Target, a response regulator from Rhodocytophaga: MERIRQLLIIDDDLASRRLMVEAAKELFVHTKIITYPNALDALSYITTYCIPTLDNPHVFCPELILLDVNLPVIDGYEFLSELHSIEGLQHNNTSILLVSSLPYEKEKRKVALFPVLGYLEKPVTLENLRFALKNILPE

Starting minibinder: MRDATFFGNPARFTRRIVRRLQRKARAWRPDDPIPPLVTYRLPFKASETLQLVVTIDIDEARKRVTARAQMEPIQ

The predicted pose of the binder on its target:
């Protein structure tokens, strides 16, 4: 049974984005994978397509977001703050996996401010992504 | 058309983002000789054929963030 129908990947580094897409395609067959190089584009997408209205009550939204912490202009923590400020968004159906080149120990105080699945140190590989997602992957 | 949530959310999002960016701009260091001018174009679907495009301009040298909105066809 496939639990993830839409996956969002947010990372400004092309090589890192490609690695994440490659790993995600191996783990999630038939999942729509959408990528953005910055937080503002991703927030615009979510604001546009992921808030039910009377005219469009059935929205198709990411169930998992792979989020780079180090984003230009609006960083990954600021993205999470803005995401939680969107009125009408159903936050409990979206899981966040943070991705960073920085060790968790340097970031753990900031990470603790947000309900995330985990924190994955770059480079993202099939093996470390599978391990980070083991609790939401189908058996 | 009466999609108040669609118009309301883009407007509230834009105001929040511009406010956040303006606060960040005040903290930027002015030590670079040529600061970047960065533009974001953020589409918000209004219908099957039209989108509201919010353009956010960031002028690091002037520590200024501005936004404008325009209805455009979806290409």
């Amino acid at each position: 049974m496939e639990r993830i129908r839409q996956l969002l990947i947010i990372d400004d580094d092309l090589a890192s984005r490609r690695l994440m897409v490659e790993a995600a395609k191996e783990l999630f067959v038939h999942t729509k994978i959408i990528t953005y190089p910055n937080a503002l584009d991703a927030l615009s997408y979510i604001t546009t397509y992921c808030i039910p209205t009377l005219d469009n009550p059935h929205v198709f939204c990411p169930e998992l977001i792979l989020l780079d912490v180090n984003l230009p202009v609006i960083d990954g923590y600021e993205f999470l703050s803005e995401l939680h400020s969107i009125e009408g968004l159903q936050h409990n159906n979206t899981s966040i996996l943070l991705v960073s080149s920085l060790p968790y120990e340097k970031e753990k105080r900031k990470v603790a401010l947000f309900p995330v699945l985990g924190y994955l140190e770059k480079p993202v590989t099939l093996e470390n992504l599978r391990f980070a997602l083991k609790n939401i992957l189908p058996e | 058309m009466r999609d108040a949530t669609f118009f309301g959310n883009p407007a509230r999002f834009t105001r929040r983002i511009v406010r956040r960016l303006q606060r960040k701009a005040r903290a930027w260091r002015p030590d670079d000789p040529i600061p970047p001018l960065v533009t974001y174009r953020l589409p918000f679907k209004a219908s099957e054929t039209l989108q509201l495009v919010v353009t956010i301009d960031i002028d690091e040298a002037r520590k200024r963030v501005t936004a404008r909105a325009q209805m455009e066809p979806i290409q």

All structures and outcomes described here were computed, and none was measured in an experiment.

## Design 1: Arg16Lys + Pro43Asn

The predicted outcome of Arg16Lys + Pro43Asn was a large loss of binding relative to the starting binder, which served as the first baseline. In the binder's first helix, Arg16 had formed a salt bridge with target Glu82 and a hydrogen bond to target Ser85. In its first strand, the Pro43 backbone had hydrogen-bonded to target Ser44 and Thr48. The variant could not be placed reliably, so lysine's shorter reach and the loss of proline's rigidity were both possible causes. Neither mutation was kept.

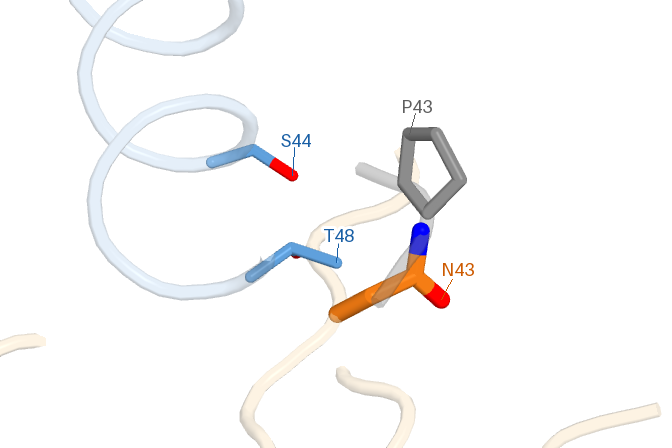
Pro43Asn, with the old side chain in gray, the new one in orange, and target Ser44 and Thr48 in blue. Each close-up shows one of several predicted models, with close polar atoms joined by dashes; the discussion ignores those that don't recur across predictions.

## Design 2: Thr5Ser + Lys45Pro

It would seem that Thr5Ser + Lys45Pro left predicted affinity far lower, and the baseline stood. Binder Thr5, in the first helix, had rested against target Thr53, and binder Lys45, in the first strand, against target Tyr49. No dependable bound structure emerged. Serine lacks threonine's methyl group and proline can distort a strand, but their effects were not separated.

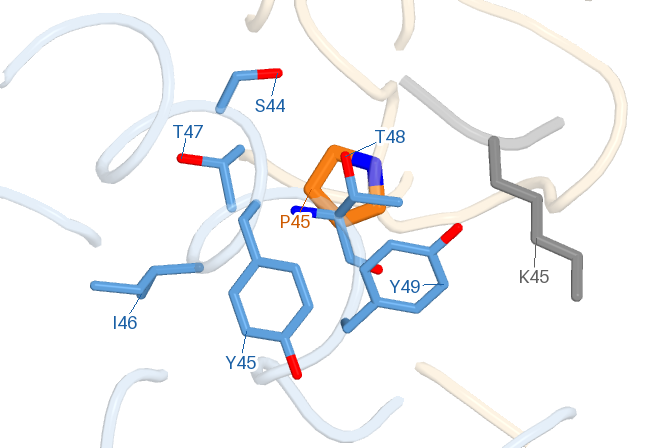
Lys45Pro, with the variant laid onto the baseline's pose beside target Ser44, Tyr45, Ile46, Thr47, Thr48 and Tyr49.

## Design 3: Arg16Met + Tyr40Phe

Modelled binding strength for the Arg16Met + Tyr40Phe variant seemed far below the baseline's, and the pair was dropped. Binder Tyr40, in the first strand, had lain against target Asn38, Leu40 and Val73. Phenylalanine kept that ring without its hydroxyl, while methionine removed the charge that binder Arg16 had offered target Glu82. Either change could have mattered, and the variant's position on the target was uncertain.

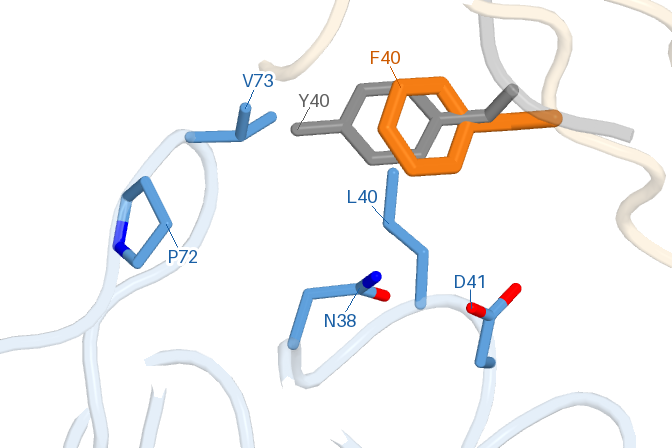
Tyr40Phe among target Asn38, Leu40, Asp41, Pro72 and Val73.

## Design 4: Glu60Phe

The computed outcome of Glu60Phe was a large gain in binding, and this design became the baseline. Glu60, in a binder loop, had made no lasting contact with the target. The phenylalanine only grazed target Val73, and binder Lys24 now also settled against that valine. Trading a carboxylate for a nonpolar ring may have suited this hydrophobic spot, although such light contacts did not fully explain the size of the gain.

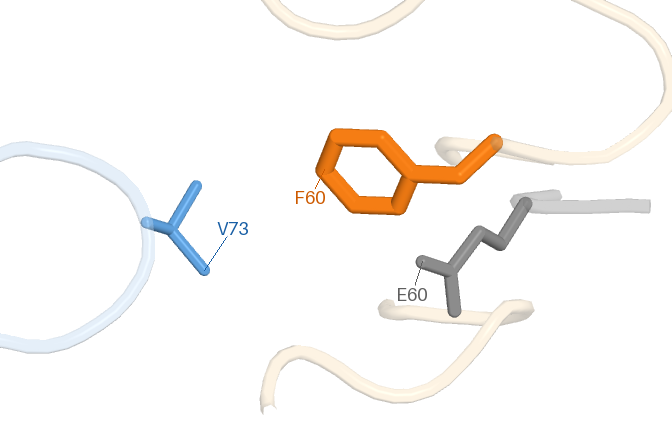
Glu60Phe with target Val73.

## Design 5: Arg16Glu + Leu42Arg

Arg16Glu + Leu42Arg appeared to leave predicted affinity much lower and was discarded. Binder Arg16 had paired with target Glu82, and binder Leu42, in the first strand, had sat against target Leu40 and Ser44. The new contacts could not be established. Plausibly, glutamate was repelled by target Glu82, or arginine brought a charge to a site better suited to a nonpolar side chain.

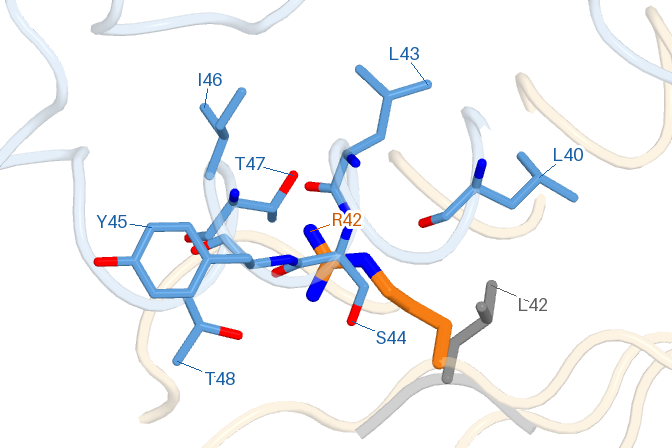
Leu42Arg, with the variant laid onto the baseline's pose beside target Leu40 and Leu43 through Thr48.

## Design 6: Lys45Asn

Predicted binding for the Lys45Asn variant seemed much weaker than for the baseline, so lysine stayed. Binder Lys45 had leaned on target Tyr49, and without it the binder had no well-defined placement. Lysine's long aliphatic stem and positive tip can both interact favorably with an aromatic ring. The short, neutral asparagine probably could not replace that contact.

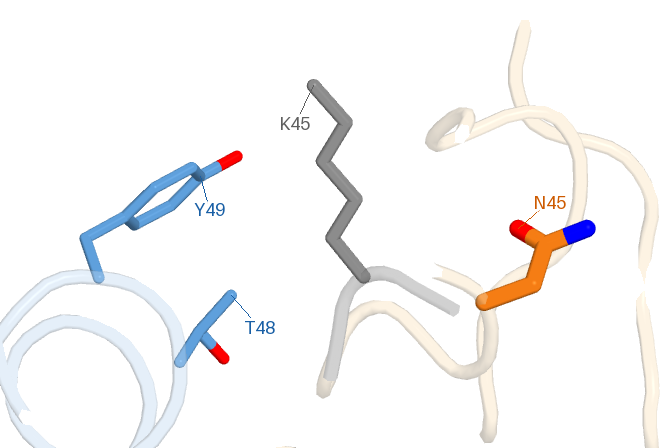
Lys45Asn, with the variant laid onto the baseline's pose beside target Thr48 and Tyr49.

## Design 7: Arg16His + Tyr40Thr

The modelled outcome of Arg16His + Tyr40Thr was a severe loss of binding, and the baseline was unchanged. Histidine is shorter than arginine and mostly neutral, so it was unlikely to preserve the salt bridge to target Glu82. Threonine offered less surface than the tyrosine that had covered target Leu40 and Val73. With no trustworthy structure for the complex, both explanations remained inferences.

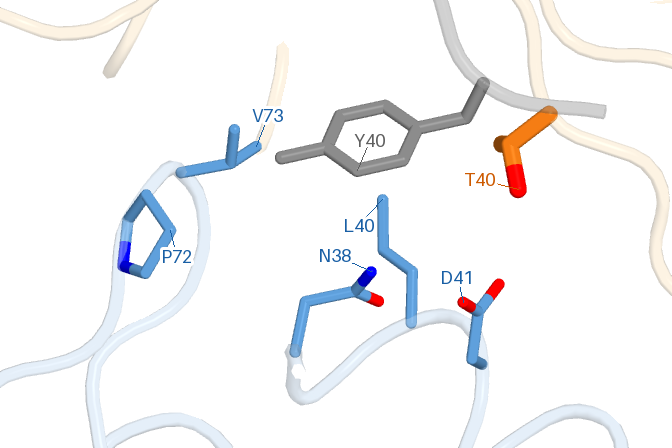
Tyr40Thr among target Asn38, Leu40, Asp41, Pro72 and Val73.

## Design 8: Ile56Leu

It would seem that Ile56Leu left computed affinity about where it was, and the baseline kept isoleucine. Ile56, in the binder's second strand, had not engaged the target consistently, and leucine merely brushed target Leu40. An exchange between similarly sized hydrophobic residues at the fringe of the interface apparently made little difference.

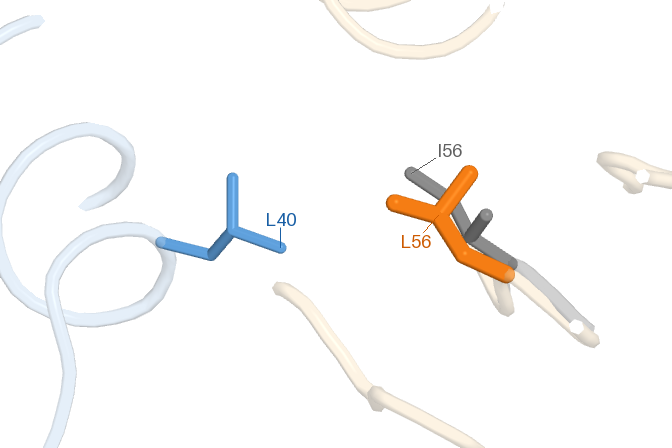
Ile56Leu with target Leu40.

## Design 9: Phe44Ser

Expected binding strength for the Phe44Ser variant seemed far lower than for the baseline, and the mutation was rejected. Binder Phe44, in the first strand, had laid its ring against Ser44 and Thr47 on a target helix. The serine variant could not be positioned with confidence. Although those target residues are polar, the result suggested that broad coverage by a ring mattered more here than a possible hydrogen bond.

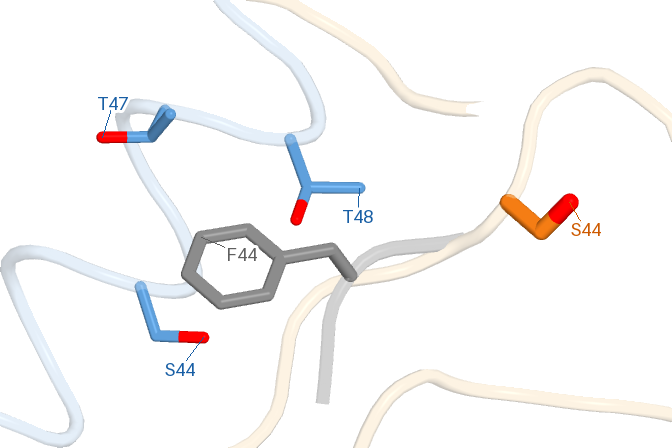
Phe44Ser, with the variant laid onto the baseline's pose beside target Ser44, Thr47 and Thr48.

## Design 10: Arg16Met

The predicted outcome of Arg16Met alone was a large loss of binding, so arginine was retained. Methionine still lay against target Ser85, but the hydrogen bond to that serine and the salt bridge with target Glu82 were gone. A long side chain was apparently not enough without the charged, hydrogen-bonding tip. This mutation could have accounted for the loss in design 3, leaving the effect of Tyr40Phe unknown.

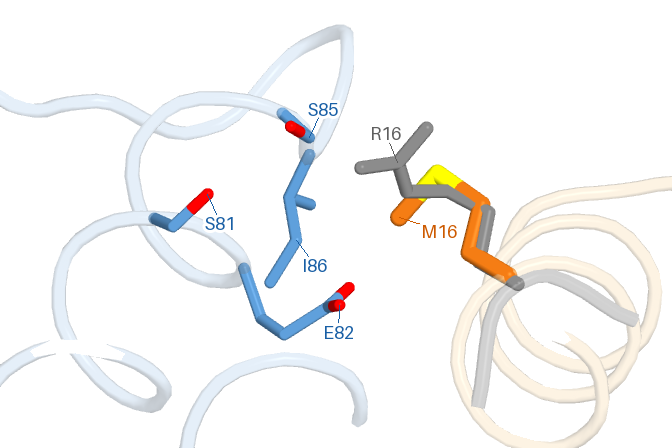
Arg16Met beside target Ser81, Glu82, Ser85 and Ile86.

## Design 11: Arg20Ala

Arg20Ala seemed to leave modelled affinity lower and was not carried forward. From the binder's first helix, Arg20 had formed salt bridges with target Glu78 and Glu82, hydrogen-bonded to target Ser81 and rested on target Ile74. Alanine kept only faint contact with target Ile74 and Glu82. The missing polar interactions probably explained the loss, though it was milder than for Arg16Met, so a richer contact network did not imply a greater cost.

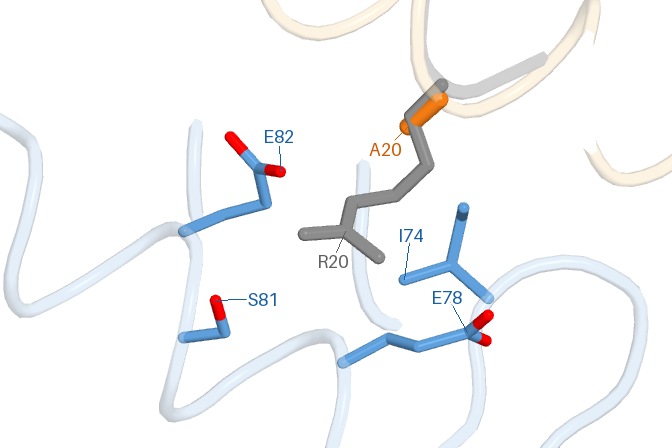
Arg20Ala beside target Ile74, Glu78, Ser81 and Glu82.

## Design 12: Lys24Arg + Phe44Gln

Computed binding for the Lys24Arg + Phe44Gln variant seemed far weaker than for the baseline, which remained in place. Binder Lys24, in the first helix, had hydrogen-bonded to the backbone of target Val73 and formed a salt bridge with target Glu78. Arginine kept the charge in a different shape, while glutamine removed the ring that had covered target Ser44 and Thr47. The bound arrangement was unresolved. Losing the ring was a likely contributor given design 9, but Lys24Arg was not tested alone.

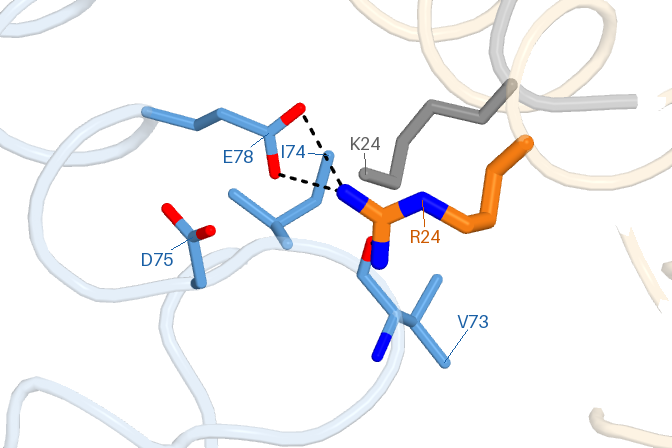
Lys24Arg beside target Val73, Ile74, Asp75 and Glu78.

## Design 13: Pro10Val + Ile56Leu

The expected outcome of Pro10Val + Ile56Leu was a gain in binding, and both mutations entered the baseline. Binder Pro10 had lightly touched target Thr47, whereas valine made no persistent contact. Binder Leu56 again just reached target Leu40. Since Ile56Leu alone had changed little, the gain pointed to Pro10Val, by itself or in combination. The contacts did not explain it, but removing a proline may have steadied the binder's first helix.

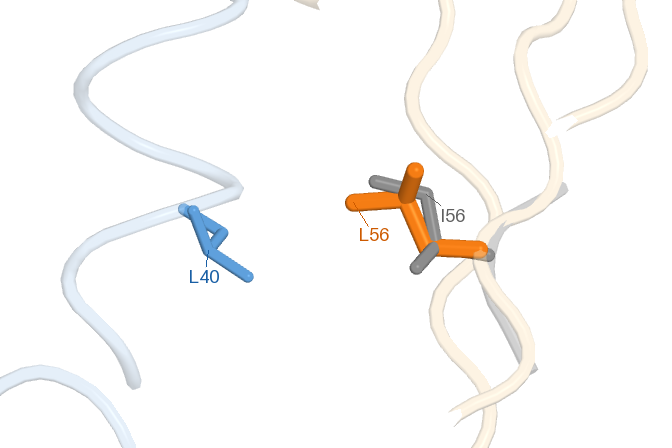
Ile56Leu beside target Leu40.

## Design 14: Asn9Ser + Lys24Tyr

It would seem that Asn9Ser + Lys24Tyr left predicted affinity far lower, and neither mutation was kept. Binder Asn9, in the first helix, had sat against target Ile51, while serine only skimmed target Glu87. Tyrosine still lay against target Val73 but lost lysine's hydrogen bond to that backbone and its salt bridge with target Glu78. Binder Arg16 also lost its hydrogen bond to target Ser85. This thinner polar network was a plausible cause, though each mutation's share was unknown.

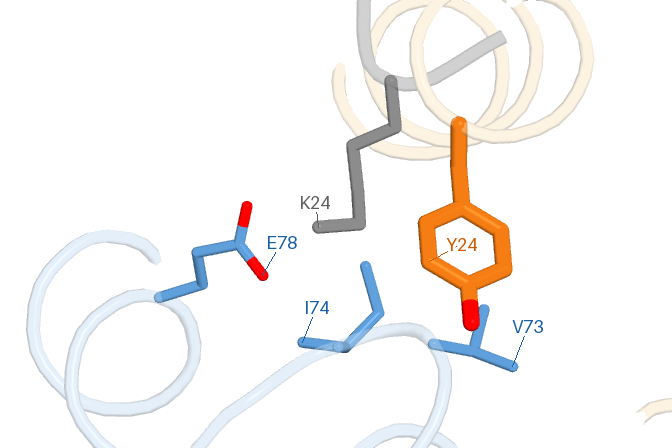
Lys24Tyr beside target Val73, Ile74 and Glu78.

## Design 15: Tyr40Asn

Modelled binding strength for the Tyr40Asn variant seemed lower than for the baseline, so tyrosine stayed. Binder Tyr40 had spanned target Asn38, Leu40 and Val73, whereas asparagine reached only Leu40. The small polar amide probably covered this largely hydrophobic patch less well than the aromatic ring.

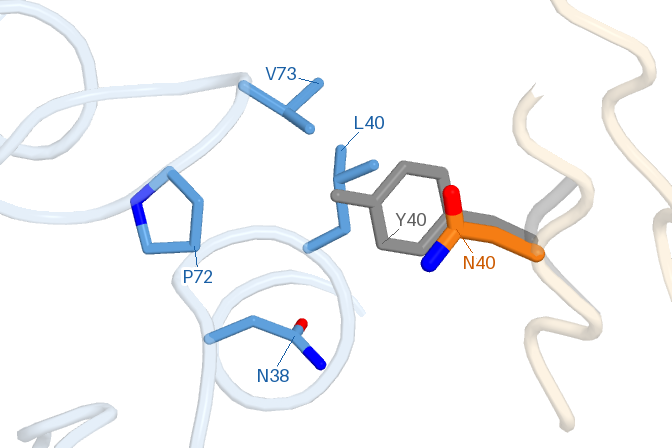
Tyr40Asn among target Asn38, Leu40, Pro72 and Val73.

## Design 16: Gln22Glu + Leu56Met

The computed outcome of Gln22Glu + Leu56Met was a gain in binding, making this the new baseline. Binder position 22, in the first helix, had no stable target contact before or after, and methionine gave up leucine's slight contact with target Leu40. Elsewhere, binder Phe6 came to rest on target Thr48, and binder Arg12 lost its salt bridge with target Glu87. The binder may have shifted subtly, but the contacts gave no grounds for crediting either mutation.

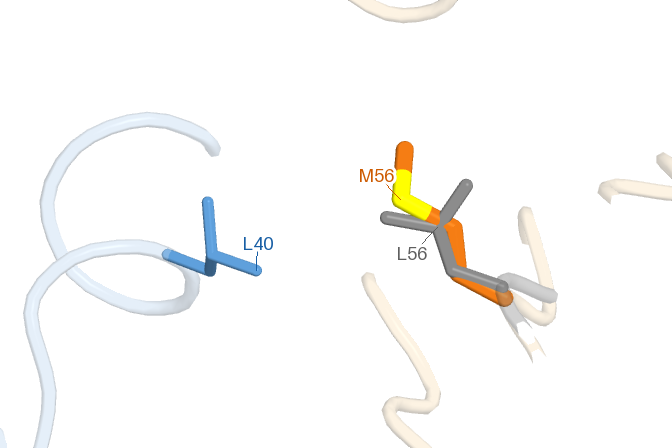
Leu56Met with target Leu40.

## Design 17: Arg2His + Lys24Pro

Arg2His + Lys24Pro appeared to leave expected affinity much lower, and the baseline held. In the binder's N-terminal loop, Arg2 had formed a salt bridge with target Asp55 and hydrogen bonds to target Thr53 and the backbone of target Thr48. Histidine kept none of these, and proline, which tends to disrupt helices, lost lysine's hold on target Val73 and Glu78. Binder Thr5, Phe6 and Ile34 also lost contacts while binder Arg16, Leu21 and Leu42 gained some, suggesting a rearrangement that either mutation could have caused.

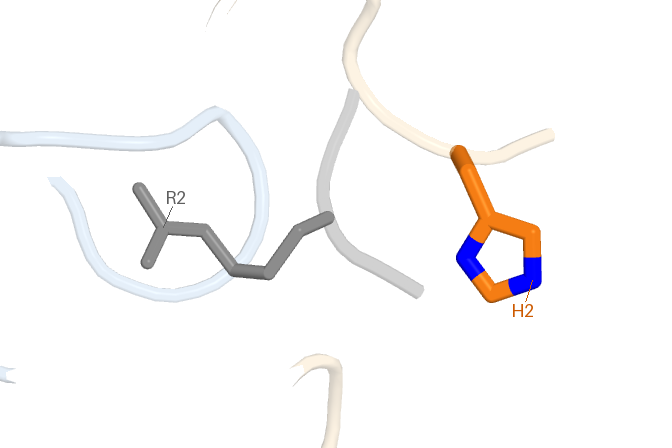
Arg2His, with the old binder laid onto the new pose and no target residue near enough to be drawn.

## Design 18: Asp3Val + Phe13Met

Predicted binding for the Asp3Val + Phe13Met variant seemed far weaker than for the baseline, and the pair was dropped. Despite their like charges, binder Asp3 had lain against target Asp55 and hydrogen-bonded to it through the backbone, while valine made no regular contact. In the first helix, methionine kept phenylalanine's contact with target Leu43 and added target Ile86. Binder Met1 and Asn9 gained contacts, but binder Arg2, Thr5 and Phe6 lost interactions with target Thr48 or Thr53. Disturbing the N-terminal segment may have outweighed the additions, though neither mutation was isolated.

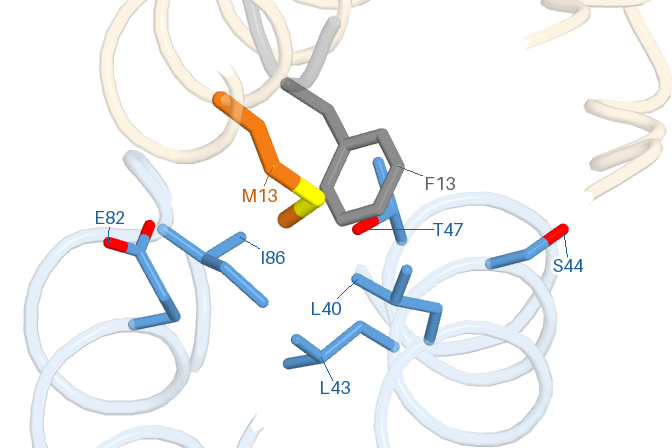
Phe13Met among target Leu40, Leu43, Ser44, Thr47, Glu82 and Ile86.

## Final design and the target's preferences

The best design overall was design 16, which differed from the start by Pro10Val + Gln22Glu + Ile56Met + Glu60Phe. It was predicted to bind far better than the starting binder, and its interface was modelled with confidence.

Final sequence: MRDATFFGNVARFTRRIVRRLERKARAWRPDDPIPPLVTYRLPFKASETLQLVVTMDIDFARKRVTARAQMEPIQ

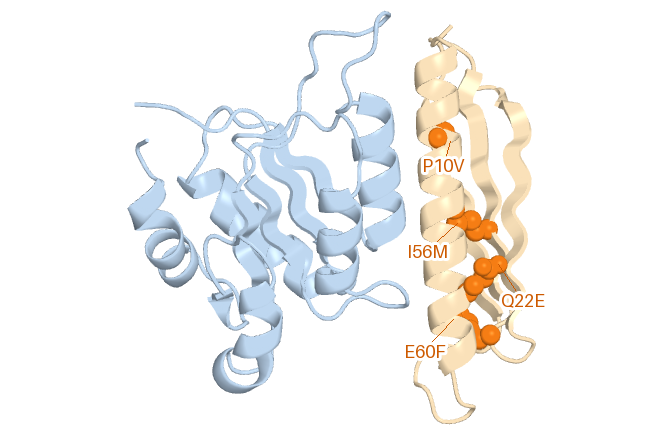
The whole final complex, with the target in pale blue, the binder in pale orange and the side chains that differ from the start as orange spheres.

The predictions favored long, positively charged side chains along the binder's first helix, facing target Glu78 and Glu82. Single mutations supported this for Arg16 and Arg20, while the evidence for Lys24 came only from paired changes. Beside them, binder Phe13, Ile17 and Leu21 supplied hydrophobic contact with target Leu43, Leu40 and Ile74, respectively.

On the binder's first strand, the predictions favored aromatic rings at positions 40 and 44, covering target Leu40 and Val73 and target Ser44 and Thr47, and lysine at position 45 against target Tyr49. Less directly, they supported keeping binder Leu42 and Pro43, along with binder Arg2 and Asp3 next to target Asp55.

The predicted gains all came from mutations with little or no direct contact, most clearly a phenylalanine at binder position 60 near target Val73, and probably the removal of a helix proline. The predictions thus favored preserving the central contacts and varying their surroundings. They disfavored removing the positive charges that met the target's glutamates, or replacing the strand's large contact residues with small polar ones.